Mutating an antibody Fv against a stress-response A/B barrel protein

The target is a bacterial stress-response A/B barrel domain-containing protein: MIEHIVLLAWKEGTPHAEQERLLRELLALKEQIPGIVSVSGGENFSARSQGYHHGFLVTFKDRASLDAYGPHKAHQRVVAQLQPVLQSILVLDFERATE

The starting Fv, numbered sequentially along each chain: VH: EVQLVESGGGLVQPGGSLRLSCAASGFTIKNSGMNWVRQAPGKGLEWVGEINQLLFEITTHYAESVKGRFTISRDDSKNSLYLQMNSLKTEDTAVYYCARDPLGAPLKNDDPGEDYPWGQGTTVTVSS VL: DIVMTQTPLSLSVTPGQPASISCKSSQSYSEEIAELFFNWVLQKPGQSPQRLIYEASNRFSGVPDRFSGSGSGTDFTLKISRVEAEDVGVYYCMQVQIFYTFGQGTKLEIK

Folding the sequences together gives this model.
């Protein structure tokens, strides 16, 4: 199992409704891209947010599924909408420890 | 209006090199995936490769027939796409087109009528 | 690797008559959503390719409504309800999930 964690910081002035819509588009990718076990995401309410407004987590079946996710056209279509309104992104990829 | 203009084609010997250019206008190249597609004389369309920027990371992908010999790059300051072709073979003889992504579908929130034209093409001939 | 197989490879049609082109994909993975990545392209004689259909059934702006696409899974069809002289050219199916794969093309001619 591969965990893909993404933190999103939006540009100043990005409407909150647009932020939520784009998060929903990211969550919907589970239905469009094979190899995704689960997705979750939401608004960051931590006092230690470091300016990141939303979090997004994807669990992949394996490393090959993660490697195919990035270039997948469904993913790129959402990314193209993110790029003009995204201030920064932080990504953490790791292999889930064996249970 | 979105426009793509290819240039740099010509006659070259097998084993030689050429660099193709694609000048883009009407959109910002770094915000789009960009593709090279070729068509050998009397043949169908063949995808060559893509360059894209995925959240601050530039990625490239190539067809197996050109991998290791061709390199796609872009110059954001000139709004231009390039195809560096090395170790050319007679099989690389074709008209080369550049095309803006998506080649197939518009962006989900875009008007379906958004203009995603192909360029006019530039001809590469690899011959002794 | 995905292989896109078009049939027929050549059509000769009397003006005003319908035409139908089939495209079969070798890819079975993602079959439930395969139509999202399925497209049709036309190359008229002496011209660059132009886009016709996206997501299997949606026409690009400016494409006449005599063109219609359908299909799902691995089997897709392009139909022209009444062929006109301007419709001559080579029709390619294409899929675009990670890589772009074209069919061999179907040449449409006027009889």
């Amino acid at each position: 199992m591969i965990e893909h964690i993404v933190l999103l910081a939006w540009k100043e002035g990005t409407p909150h409704a647009e932020q939520e819509r784009l998060l929903r588009e990211l969550l919907a990718l589970k239905e469009q891209i094979p190899g995704i076990v689960s997705v979750s995401g939401g608004e960051n309410f931590s006092a230690r947010s470091q300016g990141y407004h939303h979090g997004f987590l994807v669990t992949f079946k394996d490393r090959a599924s993660l490697d195919a996710y990035g270039p997948h056209k469904a993913h790129q279509r959402v990314v193209a909408q993110l790029q003009p309104v995204l201030q920064s992104i932080l990504v953490l990829d790791f292999e889930r420890a064996t249970e | 209006e979105v426009q793509l203009v290819e240039s740099g084609g010509g006659l070259v010997q097998p084993g030689g090199s050429l660099r193709l250019s694609c000048a883009a206008s009407g959109f910002t190249i770094k915000n789009s995936g960009m593709n090279w597609v070729r068509q050998a004389p009397g043949k169908g369309l063949e995808w060559v490769g893509e360059i894209n920027q995925l959240l601050f990371e530039i990625t490239t992908h190539y067809a197996e027939s050109v991998k290791g010999r061709f390199t796609i790059s872009r110059d954001d300051s000139k709004n231009s796409l390039y195809l560096q072709m090395n170790s050319l073979k007679t099989e690389d003889t074709a008209v080369y087109y550049c095309a803006r992504d998506p080649l197939g579908a518009p962006l989900k929130n875009d008007d379906p009528g958004e203009d995603y034209p192909w360029g006019q093409g530039t001809t590469v001939t690899v011959s002794s | 690797d995905i292989v896109m197989t078009q049939t027929p490879l050549s059509l000769s049609v009397t003006p005003g008559q319908p035409a139908s082109i089939s495209c079969k994909s070798s890819q079975s993975y993602s079959e439930e959503i395969a139509e999202l990545f399925f497209n049709w392209v036309l190359q008229k004689p002496g011209q660059s390719p132009q886009r016709l259909i996206y997501e299997a059934s949606n026409r690009f702006s400016g494409v006449p409504d005599r063109f219609s696409g359908s299909g799902s899974g691995t089997d897709f069809t392009l139909k022209i309800s009444r062929v006109e002289a301007e419709d001559v050219g080579v029709y390619y199916c294409m899929q675009v999930q990670i890589f772009y794969t074209f069919g061999q093309g179907t040449k449409l001619e006027i009889k």

Every structure and every effect on binding described here is a computed prediction, not a measurement.

1. The predicted verdict on light L36M+Y100W is improved binding over the start. M36 only grazes target R77, and W100 gives up the tyrosine's packing on target K73, as does light V96. In exchange, light F37 reaches R77 and light I98 gains a backbone hydrogen bond to K73. The benefit may therefore be indirect. This candidate becomes the reference.

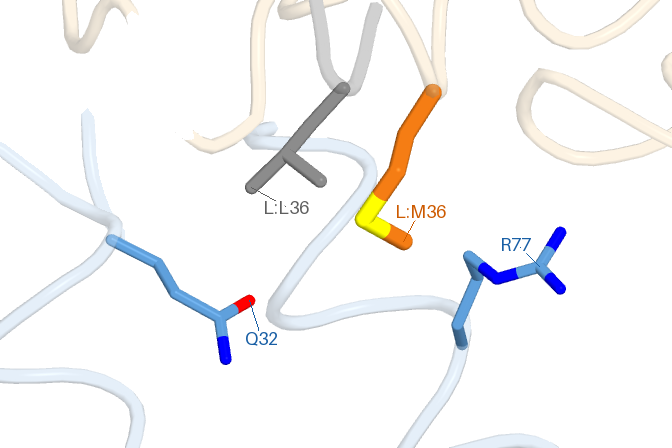
Light L36M beside target Q32 and R77, with the old side chain gray, the new one orange and the target blue. Throughout, dashed lines are the polar contacts of just the one model drawn; the text follows the consensus of the predictions, so the two can differ.

2. Heavy L55S + light S30N makes predicted binding far weaker, and no reliable complex emerges. In the reference, L55 lies against target V79 and I89, while S30 hardly meets the target. Replacing leucine with a small polar residue on that greasy surface is the likelier cause.

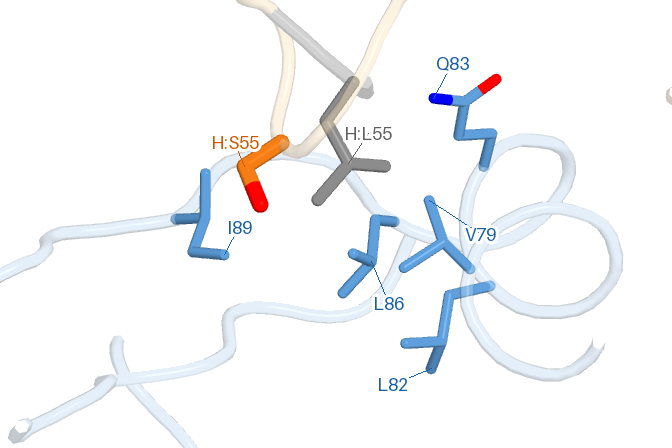
Heavy L55S with target V79, L86 and I89.

3. Consider heavy A105L + light Q97I+I98Y: predicted binding is about the same, so the reference stays. I97 adds packing on target H72, and Y98 trades target P71 for A68. Backbone hydrogen bonds are lost from light 98 to target K73 and from heavy 105 to target R77, so gains and losses may cancel.

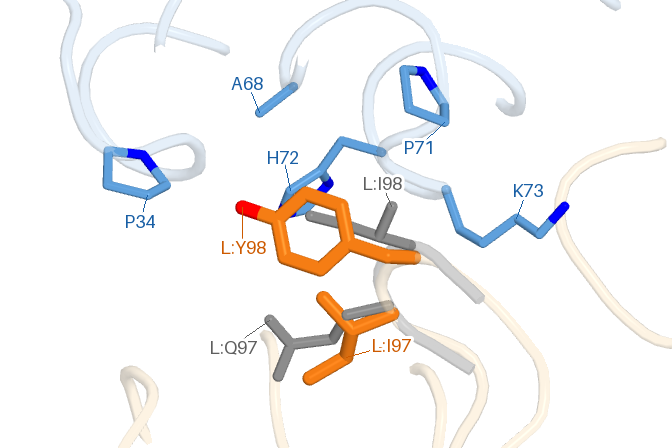
Light Q97I+I98Y with target A68, P71, H72 and K73.

4. For heavy F56L + light V96A+Q97T+I98K, the computed verdict is much worse binding. The Fv has no dependable placement, leaving only the old contacts to interpret. F56 rests on target I89, and I98 on target P71 and H72; shrinking one and charging the other could weaken both patches.

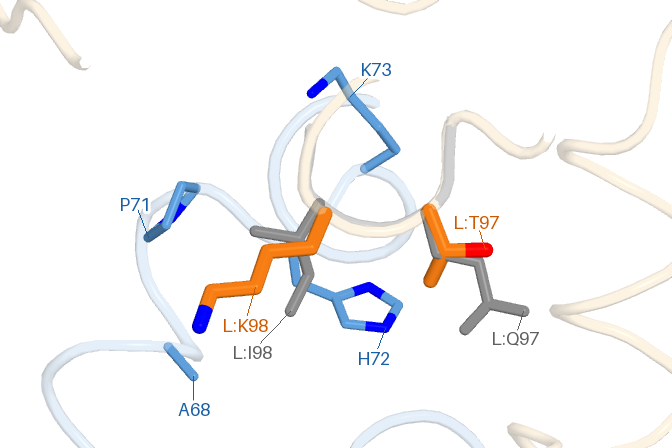
Light Q97T+I98K laid onto the reference pose, near target P71, H72 and K73.

5. Heavy L55K+L103G weakens predicted binding and leaves the pose uncertain. Lysine would bring a charge to target V79 and I89, while glycine removes the side chain lying along target K73, Q76 and R77. Either loss of a leucine could be responsible.

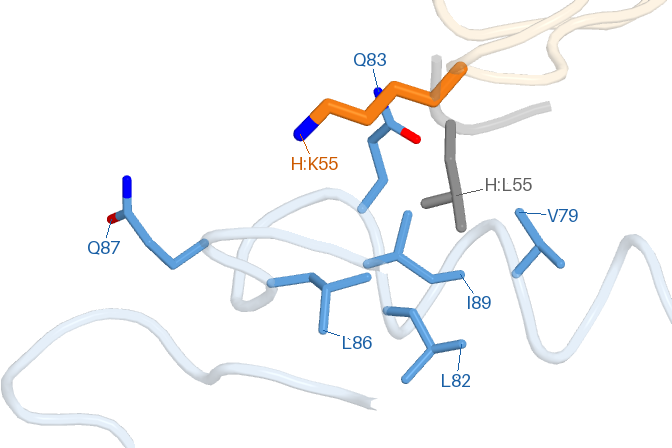
Heavy L55K with target V79, L86 and I89.

6. Take heavy Q53L + light Q97I+I98Y. It helps predicted binding and becomes the reference. I97 packs against target H72, Y98 covers target A68, P71 and H72, and both keep their backbone hydrogen bonds to target K73. L53 just brushes target V79 and Q83. The same light pair brings no net gain in candidate 3, so adding heavy L53, keeping heavy A105, or both makes the difference.

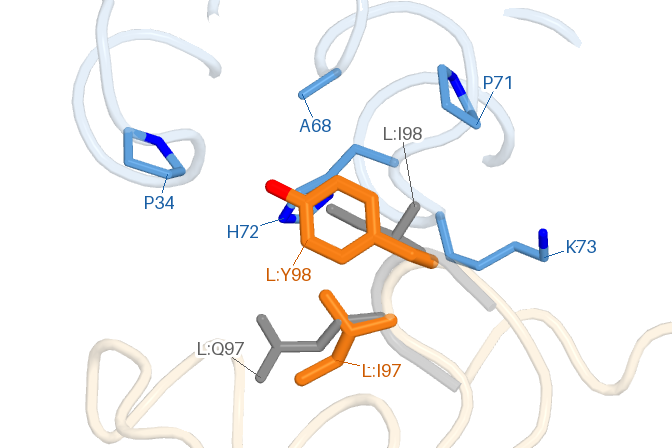
Light Q97I+I98Y beside target A68, P71, H72 and K73.

7. The prediction for heavy L103D + light I97W+Y98W+F99M is much worse binding, with no trustworthy pose. The tryptophans may be too bulky for the surface around target H72, and aspartate changes the character of a residue whose backbone bonds to target R77. F99 has no stable contact to lose.

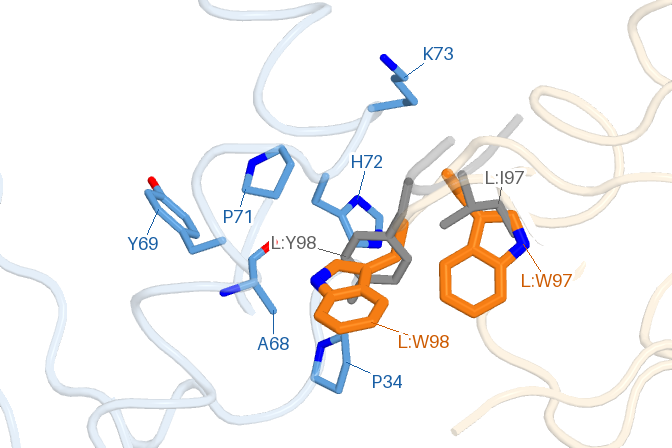
Light I97W+Y98W with target A68, P71, H72 and K73.

8. Heavy F56L+I58V + light Y98S makes modelled binding far weaker. S98 retains the backbone bond to target K73 but none of the ring's packing on A68, P71 and H72. L56 still reaches target I89, exchanging S88 for L86, and heavy 58 stays off the interface. I suspect the lost aromatic surface, though the two rings cannot be separated here.

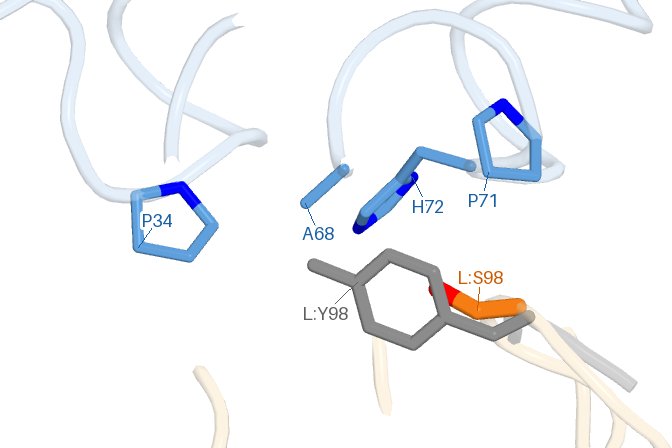
Light Y98S with target A68, P71 and H72.

9. Now heavy L103Q + light F37L+V96Y, which hurts predicted binding. Q103 loses the backbone bond to target R77, and L37 keeps target K73 but lets go of A74. Y96 still meets K73, yet light Y98 loses its backbone bond there, perhaps because the larger neighbour displaces the loop.

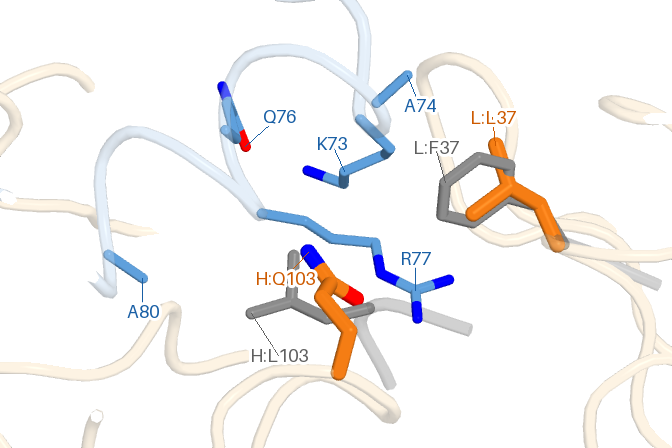
Light F37L and heavy L103Q with target K73, A74, Q76 and R77.

10. The computed verdict on heavy L54Y + light Y98N is worse binding. Y54 adds target H75 to its contact with V79. N98 hydrogen-bonds to the backbone of target A68 and keeps the K73 bond, but the packing over A68, P71 and H72 disappears. A polar contact seems a poor substitute for that coverage.

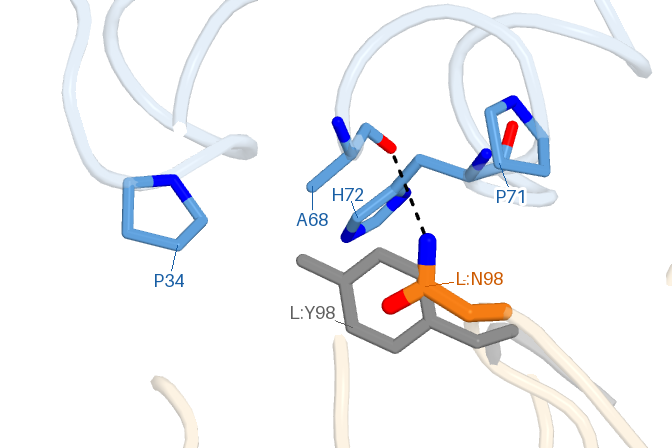
Light Y98N with target A68, P71 and H72.

11. Light I33D+F99Y makes predicted binding weaker. D33 abandons the isoleucine's packing on target Q32 and H72, and position 99 remains without a lasting contact. New backbone-mediated bonds, from light S30 and E31 to target Q32 and from heavy F56 to target Q83, apparently do not compensate.

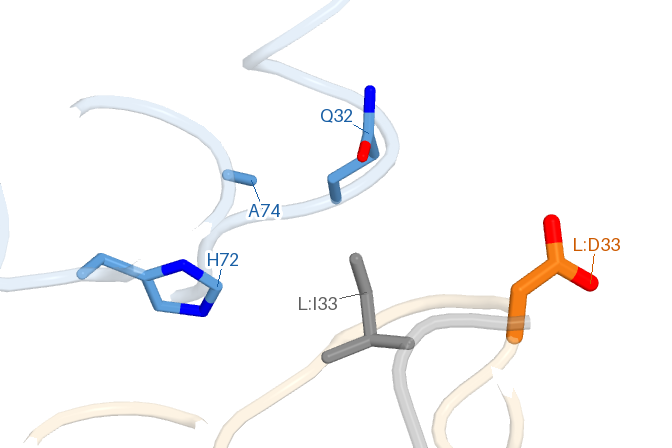
Light I33D with target Q32, H72 and A74.

12. Turn to heavy K30S+L54D+G104L. It helps predicted binding and is carried forward as the reference. L104 lies against target Q76 and R77, where glycine offers almost nothing. D54 gives up packing on target V79 for glancing contacts, and position 30 stays clear of the target. The added leucine surface is a plausible source of the gain, but it is not tested alone.

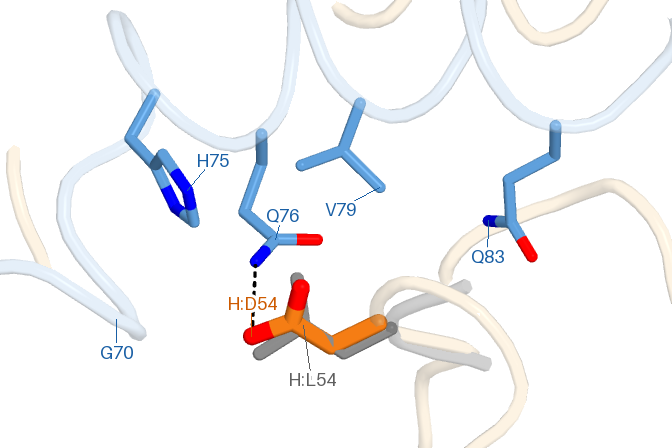
Heavy L54D with target H75, Q76, V79 and Q83.

13. For heavy N31D+G33Y, predicted binding holds steady, and the reference is kept. Y33 packs against target Q76 and hydrogen-bonds to its side chain and backbone, while D31 makes no persistent contact. The contacts do not explain why this brings no gain.

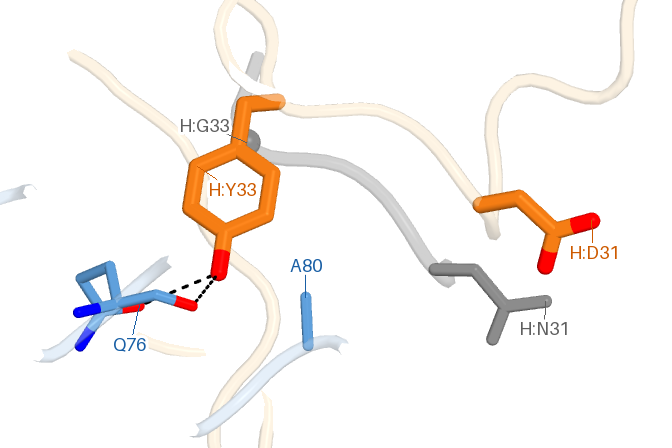
Heavy N31D+G33Y with target Q76 and A80.

14. Heavy N52V+L107D + light I33H weakens modelled binding. Valine cannot make the asparagine's hydrogen bond to target Q76, which is the clearest loss and a possible cause. H33 still lies on target Q32, and heavy 107 has no consistent contact before or after.

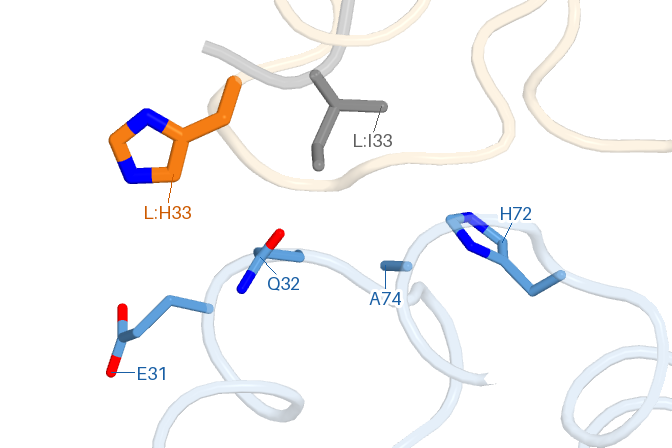
Light I33H with target Q32, H72 and A74.

15. Consider heavy L55P+F56L + light F37R+V96A. It hurts predicted binding badly, and no convincing pose is found. In the reference, L55 and F56 cover target V79, L82 and L86 through I89, and proline may distort their loop. Arginine would also put a positive charge where F37 meets target K73.

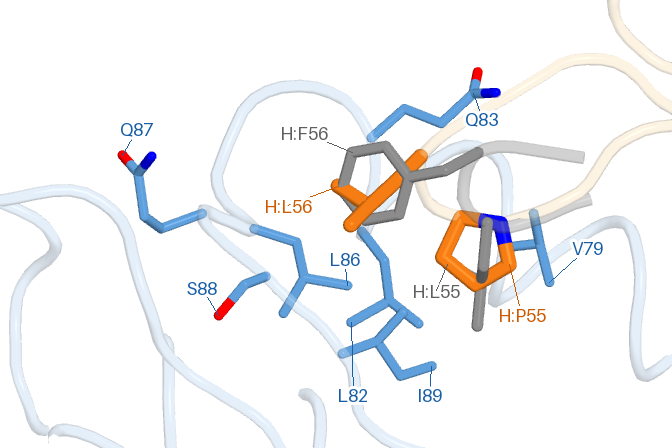
Heavy L55P+F56L with target V79, L82, L86 and I89.

16. The predicted verdict on heavy N52Y+P106S + light I33V is little change, so the reference stands. Y52 keeps a hydrogen bond to target Q76 and adds packing, S106 bonds to target R77, and V33 preserves the contact with target Q32. These mutations look tolerated, though the extra contacts bring no clear benefit.

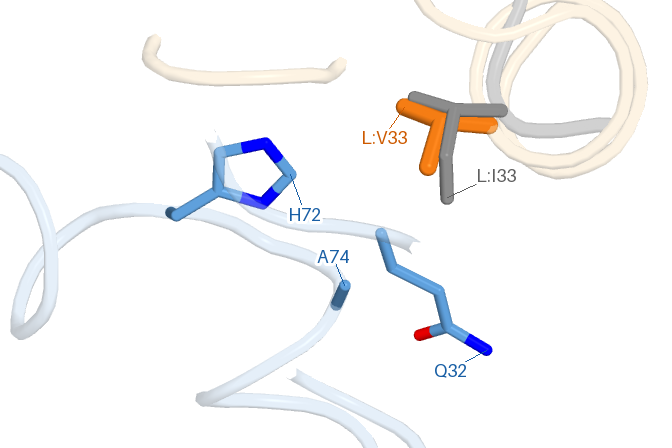
Light I33V with target Q32, H72 and A74.

17. Heavy L53V+F56E + light Y98D makes predicted binding far weaker. V53 loses the packing and backbone bond that the reference makes with target Q83. E56 retains only I89 of the target's L86 to I89 stretch, and D98 only the backbone bond to target K73. Carboxylates probably suit neither surface vacated by the rings.

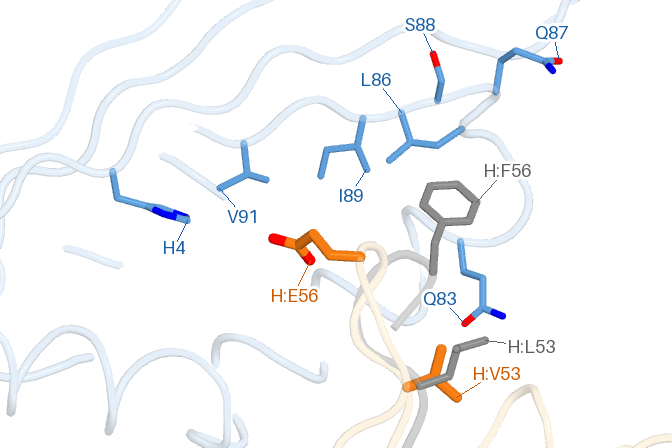
Heavy L53V+F56E with target Q83, L86, S88 and I89.

18. Take heavy G33Y+N52Y + light I33V+V96A. It helps predicted binding greatly and becomes the reference. Both tyrosines pack against target Q76, with Y33 also hydrogen-bonding to it and reaching A80. Light V33 touches target Q32 and H72, A96 largely withdraws from target K73, and heavy L103 and P106 gain contacts with target R77. Each tyrosine appears separately in a neutral candidate (13 and 16), so they may cooperate, although V96A could also contribute.

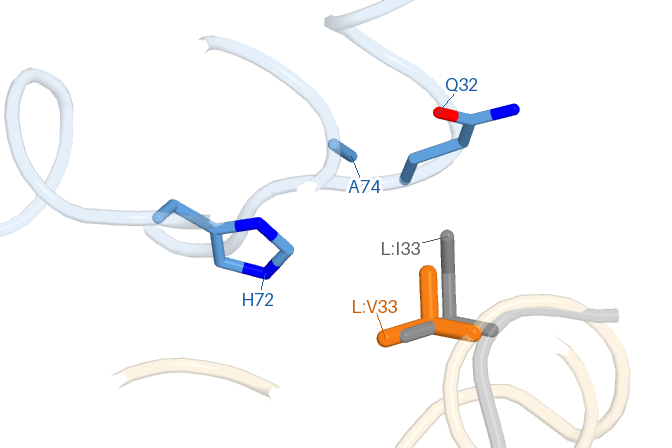
Light I33V beside target Q32, H72 and A74.

Candidate 18 is the best design overall, with predicted binding far better than the start and a confidently modelled interface. It carries heavy K30S+G33Y+N52Y+Q53L+L54D+G104L and light I33V+L36M+V96A+Q97I+I98Y+Y100W.

Its sequence: VH: EVQLVESGGGLVQPGGSLRLSCAASGFTISNSYMNWVRQAPGKGLEWVGEIYLDLFEITTHYAESVKGRFTISRDDSKNSLYLQMNSLKTEDTAVYYCARDPLLAPLKNDDPGEDYPWGQGTTVTVSS VL: DIVMTQTPLSLSVTPGQPASISCKSSQSYSEEVAEMFFNWVLQKPGQSPQRLIYEASNRFSGVPDRFSGSGSGTDFTLKISRVEAEDVGVYYCMQAIYFWTFGQGTKLEIK

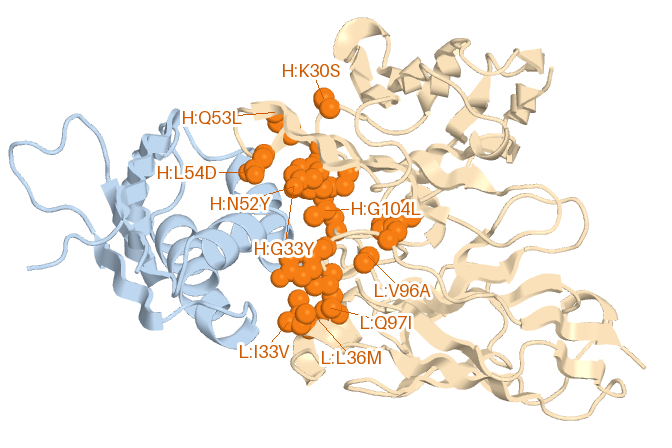
The whole final complex, with the target pale blue, the binder pale orange and side chains that differ from the start as orange spheres.

The predictions favor a binder that surrounds the target helix bearing K73, Q76 and R77. Heavy E50 and light E55 supply salt bridges to K73 and R77 respectively, while heavy L103 and light F37 pack along those long side chains. Target Q76 is best served by tyrosines at heavy 33 and 52 together, with a hydrogen bond from heavy D54 and with heavy L104 nearby on target A80.

On either side, they favor nonpolar coverage: leucine and phenylalanine at heavy 55 and 56 against target V79, L86 and I89, and isoleucine and tyrosine at light 97 and 98 over target A68, P71 and H72, with backbone bonds to K73 intact. Light 33 does best as valine or isoleucine beside target Q32.

They disfavor polar residues or proline at heavy 55, loss of the ring at heavy 56 or light 37, glycine or polar residues at heavy 103, small polar or charged residues at light 98, and paired tryptophans at light 97 and 98. Because every candidate combines mutations, these preferences at single positions remain inferences.